# Side-chain swaps in a minibinder against a Papaver phosphotransfer protein

The target is a histidine-containing phosphotransfer protein from Papaver.

Target sequence: MNIPAVESYVQTIKGSSTTIGSQSITLACNEFCRASERNNIAGCHKALLQLIREFYHTKDVFKKIIELERKIIHLATKTHA

Starting minibinder: SARLRRAYAELLEVLRQLSGGVAEGIAERARRVVEAAERGAPEAELRRAIREFRAYVQGQVDEFEYMRENPIMLYTALTGDPPEAIRLFNN

A model of the two together, with the target as the first chain:
Amino acid sequence: MNIPAVESYVQTIKGSSTTIGSQSITLACNEFCRASERNNIAGCHKALLQLIREFYHTKDVFKKIIELERKIIHLATKTHA
Amino acid sequence: SARLRRAYAELLEVLRQLSGGVAEGIAERARRVVEAAERGAPEAELRRAIREFRAYVQGQVDEFEYMRENPIMLYTALTGDPPEAIRLFNN
């Protein structure tokens, strides 16, 4: 395991997750940091799997937002016309 | 329009899955589009509301897309499995 690279990626993900409003991704990043500080490799792996699950969920949320954005714009244009 | 209001309500339901400020920002800009359309506001006002809504959503999407590259690199660094990381994070 490349600890310096891993810690750098986790901090970047944590910063970005706060910006986009994904508290669940932020919490998974915090769990990773705690496990890493304790040299708990199993805990690191568990936190990474949780991060993957939360990332996939968040991706689905944004996909739905994009679809509804397009639908709202279309319907608003039709309603206004 | 009933269809426009239903689409807006559906968006609000999806937004409940995001944290506060981002969800509120998207919801407010969507509301401005809906209200401008239903009031028959000047076309320039509707166009501006639409542009602001699209820009705000796109900004959040861009930030999320940038974040995606980091989970792939993280998974690869831990596991040494680039194909699995790419599959998991690229959907």
């Amino acid at each position: 395991m490349n600890i310096p690279a891993v810690e750098s990626y986790v901090q970047t993900i944590k910063g970005s997750s706060t910006t986009i409003g994904s508290q669940s991704i932020t919490l998974a990043c915090n769990e990773f940091c705690r496990a890493s500080e304790r040299n708990n490799i199993a805990g690191c792996h568990k936190a990474l799997l949780q991060l993957i699950r939360e990332f996939y969920h968040t991706k689905d949320v944004f996909k739905k937002i994009i679809e509804l954005e397009r639908k709202i714009i279309h319907l608003a244009t039709k309603t206004h016309a | 329009s009933a269809r426009l209001r239903r689409a807006y309500a559906e968006l609000l339901e999806v937004l409940r899955q995001l944290s506060g400020g981002v969800a509120e920002g998207i919801a407010e800009r969507a509301r401005r589009v809906v209200e401008a359309a239903e009031r028959g506001a000047p076309e320039a006002e509707l166009r501006r509301a639409i542009r602001e809504f699209r820009a705000y959503v796109q900004g959040q999407v861009d930030e999320f897309e940038y974040m995606r590259e980091n989970p792939i690199m993280l998974y690869t660094a831990l596991t040494g499995d680039p194909p699995e990381a790419i599959r998991l994070f690229n959907n």

All structures here are computer models, and the effects on binding are predicted from them rather than measured.

## Trial 1: Gln17→Met + Leu88→Lys

Binder Gln17, in helix 1, hydrogen-bonds to target His57 and rests against Val61; binder Leu88 only grazes the target. With both swaps, the binder is predicted to bind much like the starting design. Methionine keeps the Val61 contact without the hydrogen bond, suggesting that this bond contributes little. Neither swap is kept.

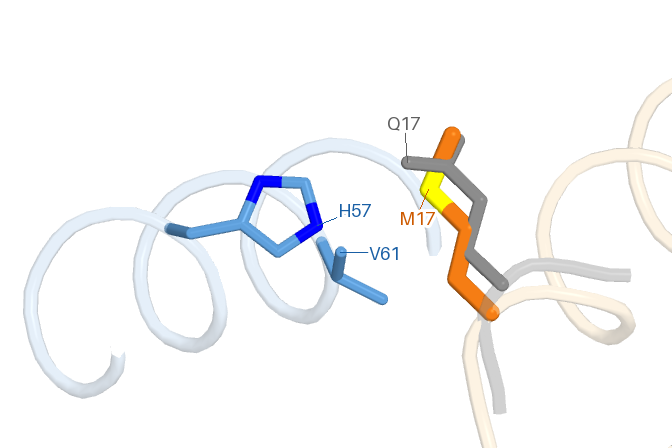
Gln17→Met is shown with the old side chain gray, the new one orange, and target His57 and Val61 blue. Dashes in these pictures mark polar contacts in a single prediction; the text counts only contacts that most of the models share.

## Trial 2: Leu18→Lys + Ala77→Glu

Binder Leu18, in a loop, lies against target Val61 and Phe62, while binder Ala77 skims the target's N-terminus. The swaps render the binder neither more nor less potent in prediction, and are dropped. Lysine loses Phe62 but retains Val61, plausibly through its hydrocarbon stem, and glutamate remains peripheral.

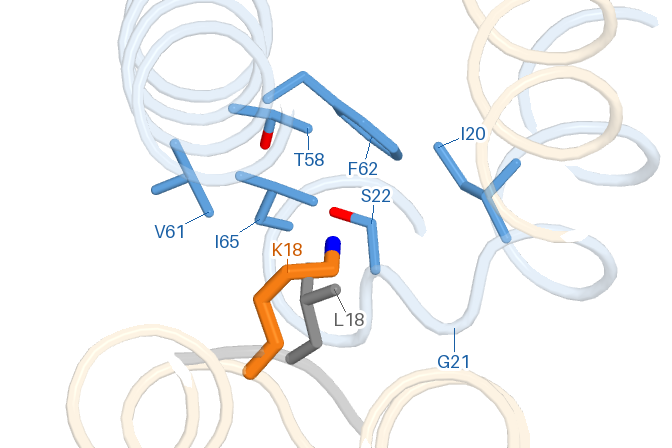
Leu18→Lys is shown near target Val61, Phe62 and Ile65.

## Trial 3: Glu10→Ser + Arg54→Pro

Binder Glu10 touches target Leu68, and binder Arg54, in helix 3, touches target Ile73. Predicted binding moves in neither direction. Both contacts persist, and proline also meets target Glu69. Proline usually strains a helix, although no net penalty appears here. The starting design stands.

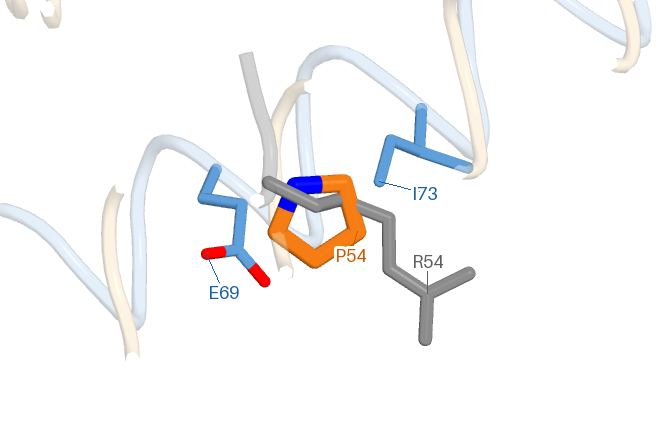
Arg54→Pro is shown beside target Glu69 and Ile73.

## Trial 4: Glu38→Ala + Leu74→Ile

Binder Glu38 hardly reaches the target, whereas binder Leu74 sits among target Val6, Tyr9, Val10, Ile13 and Leu48. Relative to the best design so far, the pair seems to leave predicted complex formation unaffected. Isoleucine retains only Tyr9 and Leu48, so this hydrophobic patch apparently tolerates looser packing. The swaps are set aside.

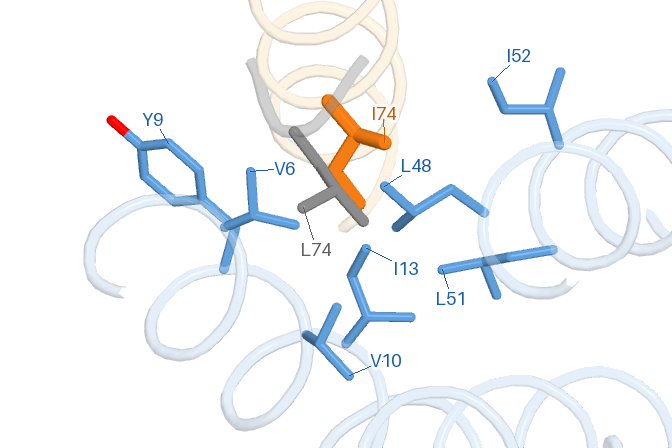
Leu74→Ile is shown among target Val6, Tyr9, Ile13 and Leu48.

## Trial 5: Leu4→Thr + Leu78→Met

Binder Leu4 contacts target Ile72, Leu75 and Ala76; binder Leu78 contacts target Met1 and Leu48. The swaps leave computed affinity about as it is and are not retained. The smaller threonine nearly withdraws from the interface, while methionine additionally reaches target Val6, Phe32, Cys44 and His45. Loss and gain may cancel, or neither may matter much.

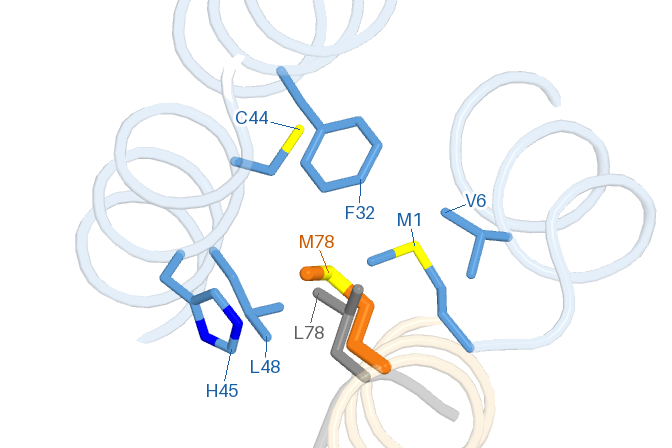
Leu78→Met is shown among target Met1, Phe32, His45 and Leu48.

## Trial 6: Arg68→His + Leu74→Met

Binder Arg68 leans on target Phe55, close to the like charge of Lys59, and binder Leu74 covers the patch around target Tyr9. With these swaps in place, predicted binding ends up about the same. Histidine makes no lasting contact, and methionine keeps only target Tyr9 and Ile13. Relief of repulsion may offset the lost packing. Neither swap is kept.

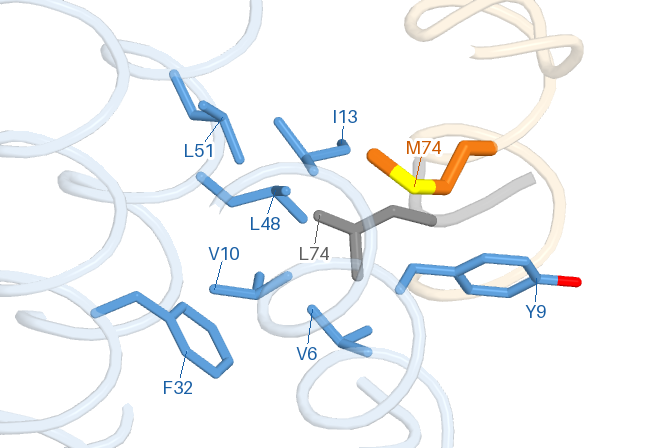
Leu74→Met is shown near target Tyr9, Ile13 and Leu48.

## Trial 7: Gln60→Arg + Phe64→Leu

In binder helix 3, Gln60 touches target Phe62, and binder Phe64 sits among target Ile20, Phe55, Thr58, Lys59 and Phe62. The pair renders the binder more potent in prediction, giving a new best design so far.

Arginine keeps Phe62, lies against target Thr19 and hydrogen-bonds to its backbone. Leucine retains all of phenylalanine's partners except Thr58. Arginine's reach to a backbone carbonyl may help, as may a smaller side chain between the target's aromatic rings, but the trial cannot separate them.

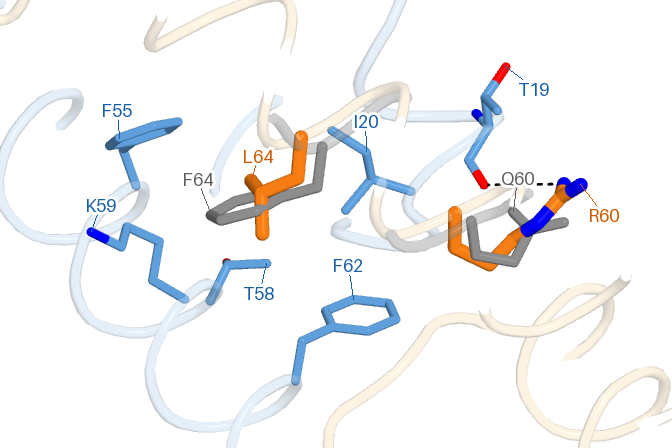
Gln60→Arg + Phe64→Leu is shown against target Thr19, Ile20, Phe55 and Phe62.

## Trial 8: Arg3→Glu + Leu64→Phe

Binder Arg3 touches target Leu75, and binder Leu64 occupies the pocket lined by target Phe55 and Phe62. The predicted direction for binding is downward, so the pair is dropped. Glutamate still touches Leu75, and phenylalanine regains target Thr58. The contacts do not explain the decline.

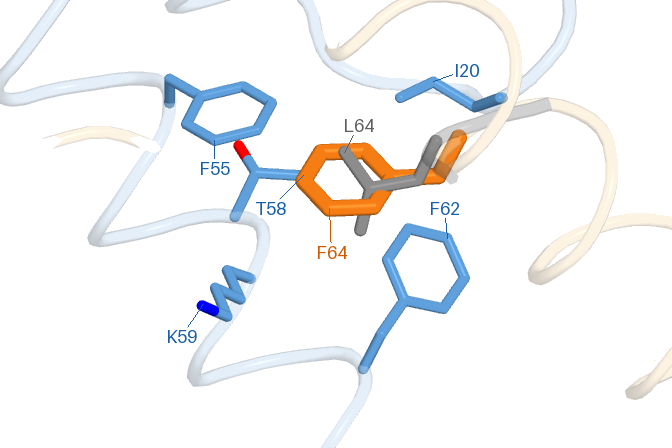
Leu64→Phe is shown among target Phe55, Thr58 and Phe62.

## Trial 9: Leu64→Phe + Met67→Leu

Binder Met67, a helical turn beyond Leu64 and its pocket, contacts target Ile13, Ser16, Ile20 and Phe55. Relative to the best design so far, these swaps are predicted to disfavor complex formation and are discarded. Binder Leu67 keeps methionine's partners, and phenylalanine again reaches target Thr58. Binder Arg60 loses its packing against target Thr19, which might contribute.

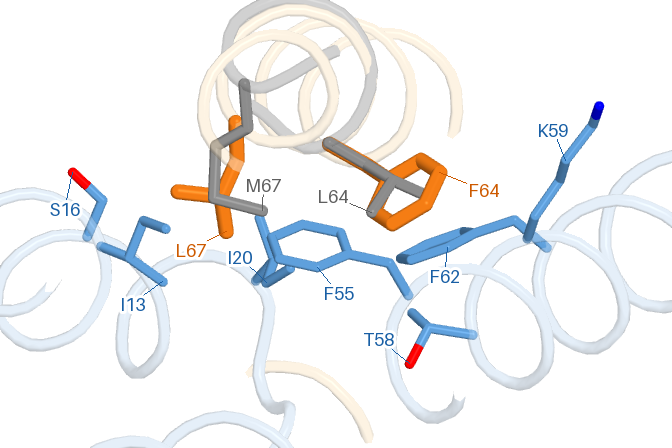
Leu64→Phe + Met67→Leu is shown against target Ile13, Ile20, Phe55 and Phe62.

## Trial 10: Met67→Leu + Tyr75→His

Binder Met67 spans target Ile13, Ser16, Ile20 and Phe55, while binder Tyr75 rests on target Ile52. This pair improves predicted affinity and is carried forward.

Leucine exchanges Ile20 for target Thr12, and histidine only brushes Ile52. Nearby, binder Asn70 gains a hydrogen bond to the backbone of target Tyr9, binder Pro71 meets target Tyr56, and binder Arg68 leaves target Phe55 and the repelling Lys59. This stretch of helix 3 may therefore seat better, although neither swap can be credited alone.

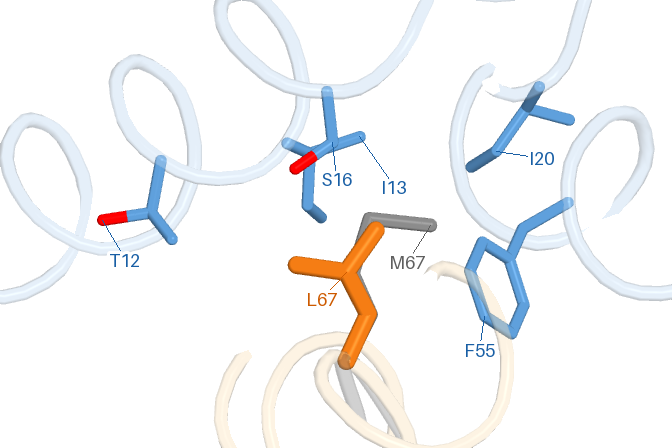
Met67→Leu is shown among target Thr12, Ile13, Ser16 and Phe55.

## Trial 11: Arg54→Thr + Leu64→Phe

Binder Arg54 touches target Ile73, and binder Leu64 lies against target Phe55 and Phe62. After the swaps, the binder is expected to bind much like the best design so far, which stays. Threonine makes only glancing contact, while phenylalanine adds target Thr58. The pocket can apparently accommodate a ring in this combination.

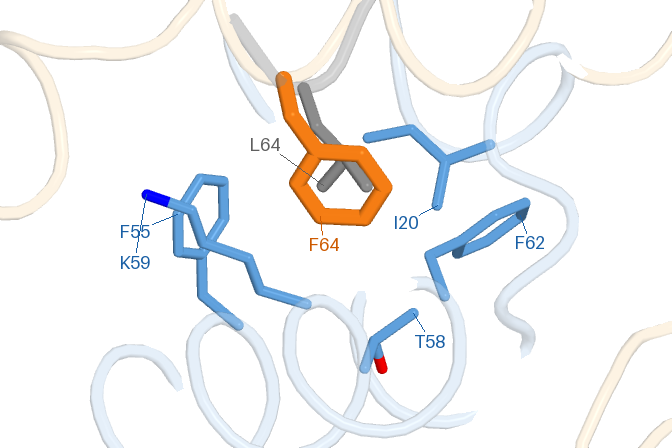
Leu64→Phe is shown beside target Ile20, Phe55, Thr58 and Phe62.

## Trial 12: Leu46→Phe + Leu64→Phe

Binder Leu46, early in helix 3, touches target His80, far from the pocket holding binder Leu64. The swaps render the binder less potent in prediction and are dropped. Binder Phe46 adds target Ala76 and Thr77, and binder Phe64 adds target Thr58. However, binder Asn70 loses its hydrogen bond and binder Pro71 leaves target Tyr56, suggesting that the combined bulk shifts the helix.

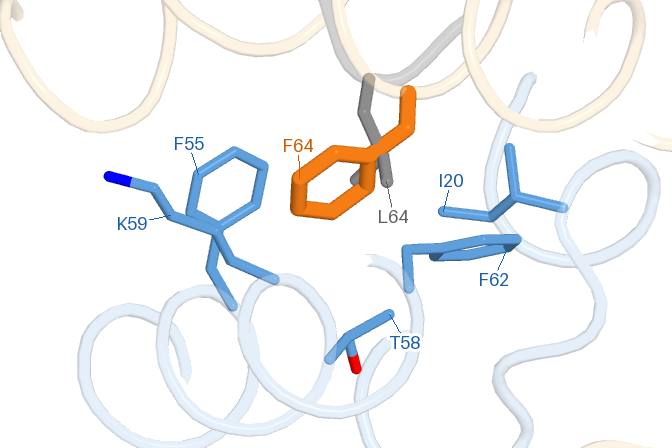
Leu64→Phe is shown near target Phe55, Lys59 and Phe62.

## Trial 13: Leu18→Met + Glu63→Tyr

Binder Leu18 contacts target Val61 and Phe62; binder Glu63 hydrogen-bonds to target Ser16 and touches Thr19 and Ile20. Computed binding moves downward, and neither swap is kept. Both replacements preserve these contacts, and methionine adds target Gly21. The cost may be indirect, since binder Val14, Val22 and Leu67 each lose some packing.

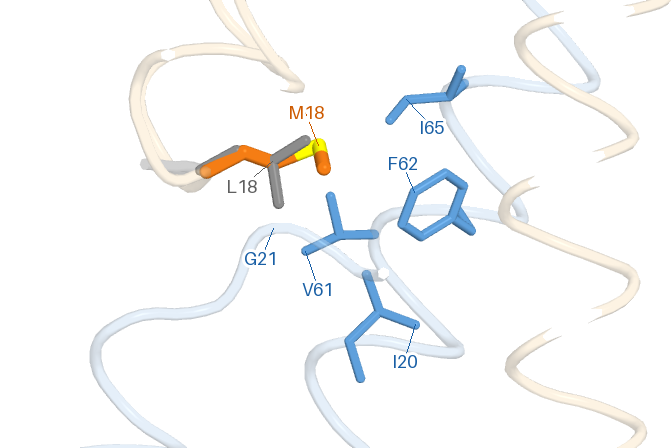
Leu18→Met is shown among target Gly21, Val61 and Phe62.

## Trial 14: Arg60→Ile + Leu64→Tyr

Binder Arg60 hydrogen-bonds to the backbone of target Thr19, beside the pocket holding binder Leu64. Against the best design so far, the pair is predicted to disfavor complex formation and is discarded. Isoleucine touches target Ile20 and Phe62, but its side chain cannot donate a hydrogen bond. Tyrosine forms one to the backbone of target Phe55, which may not compensate for those lost at binder positions 60 and 70.

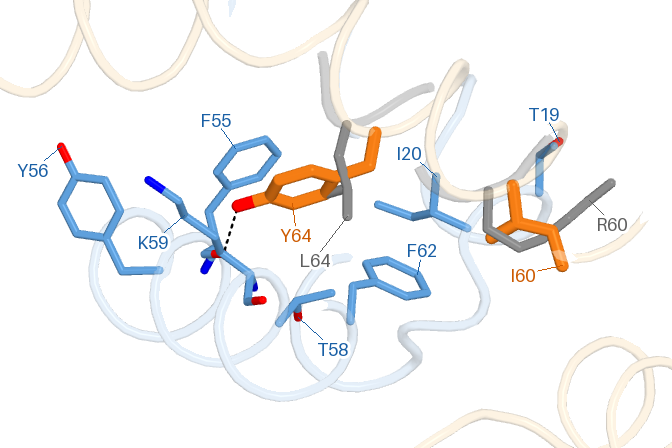
Arg60→Ile + Leu64→Tyr is shown against target Thr19, Ile20, Phe55 and Phe62.

## Trial 15: Gln17→Glu + Glu63→Arg

Binder Gln17 and Glu63 hydrogen-bond to target His57 and Ser16, respectively. The swaps leave predicted affinity essentially as it is and are not adopted. Both bonds survive. A serine hydroxyl can donate or accept a hydrogen bond, which may explain why the charge reversal is tolerated.

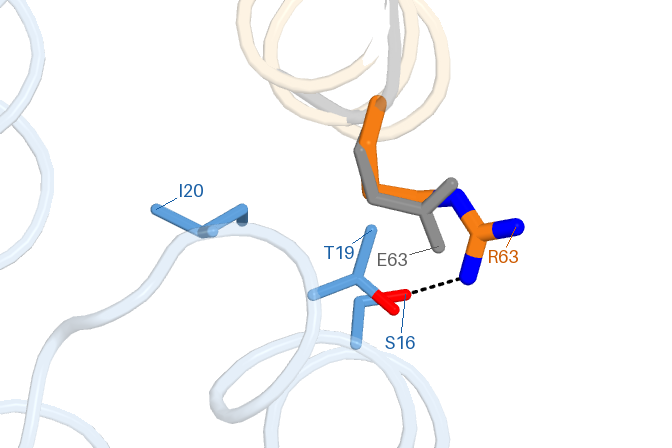
Glu63→Arg is shown beside target Ser16, Thr19 and Ile20.

## Trial 16: Met73→Val + Asn90→Lys

Binder Met73 rests on target Tyr9, and binder Asn90, in helix 4, hydrogen-bonds to target Tyr56. With both swapped, modelled binding ends up about the same, and neither is kept. Valine still reaches Tyr9, while lysine touches Tyr56 without bonding. Binder Asn70 also loses its hydrogen bond, so that loss alone probably does not explain the earlier declines.

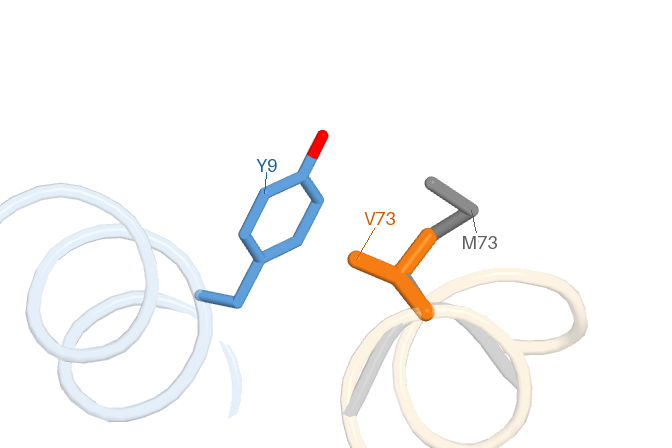
Met73→Val is shown beside target Tyr9.

## The resulting design and the target's preferences

The overall best design comes from trial 10 and carries Gln60→Arg + Phe64→Leu + Met67→Leu + Tyr75→His. It is predicted to bind far better than the starting design, and its interface is modelled with confidence.

Final sequence: SARLRRAYAELLEVLRQLSGGVAEGIAERARRVVEAAERGAPEAELRRAIREFRAYVQGRVDELEYLRENPIMLHTALTGDPPEAIRLFNN

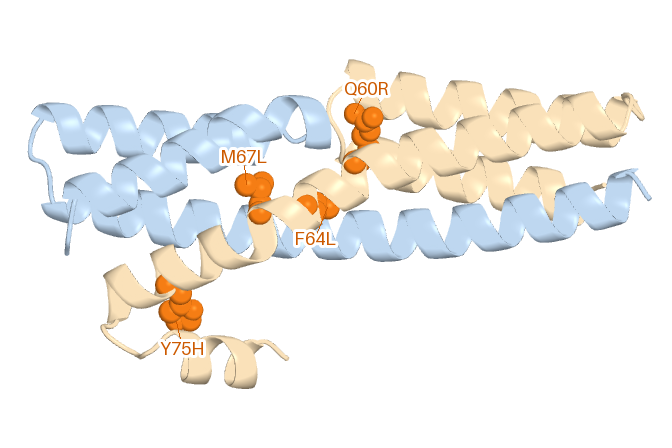
The final complex is shown with the target pale blue, the binder pale orange and the changed side chains as orange spheres.

The predictions favor a largely hydrophobic interface centered on binder helix 3. The preferred combination has a long hydrogen-bond donor, arginine, at position 60 to reach the backbone of target Thr19, leucine at 64 against target Phe55 and Phe62, and leucine at 67 against target Ile13, accompanied by histidine at 75. These arrive in pairs, so their individual contributions remain uncertain. Binder Leu11, Val14, Phe53 and Val57 extend the nonpolar face along target Ile65 to Ile73, although no trial varies them.

Binder position 63 accepts a hydrogen-bonding side chain of either charge, and positions 17, 54, 73 and 74 appear tolerant. The predictions argue against aromatic residues at binder position 64, which accompany weaker computed binding in most combinations and improve it in none, and against pairing Met18 with Tyr63. They favor moderately sized aliphatic side chains at the center with hydrogen bonds alongside, rather than added bulk that merely touches more of the target.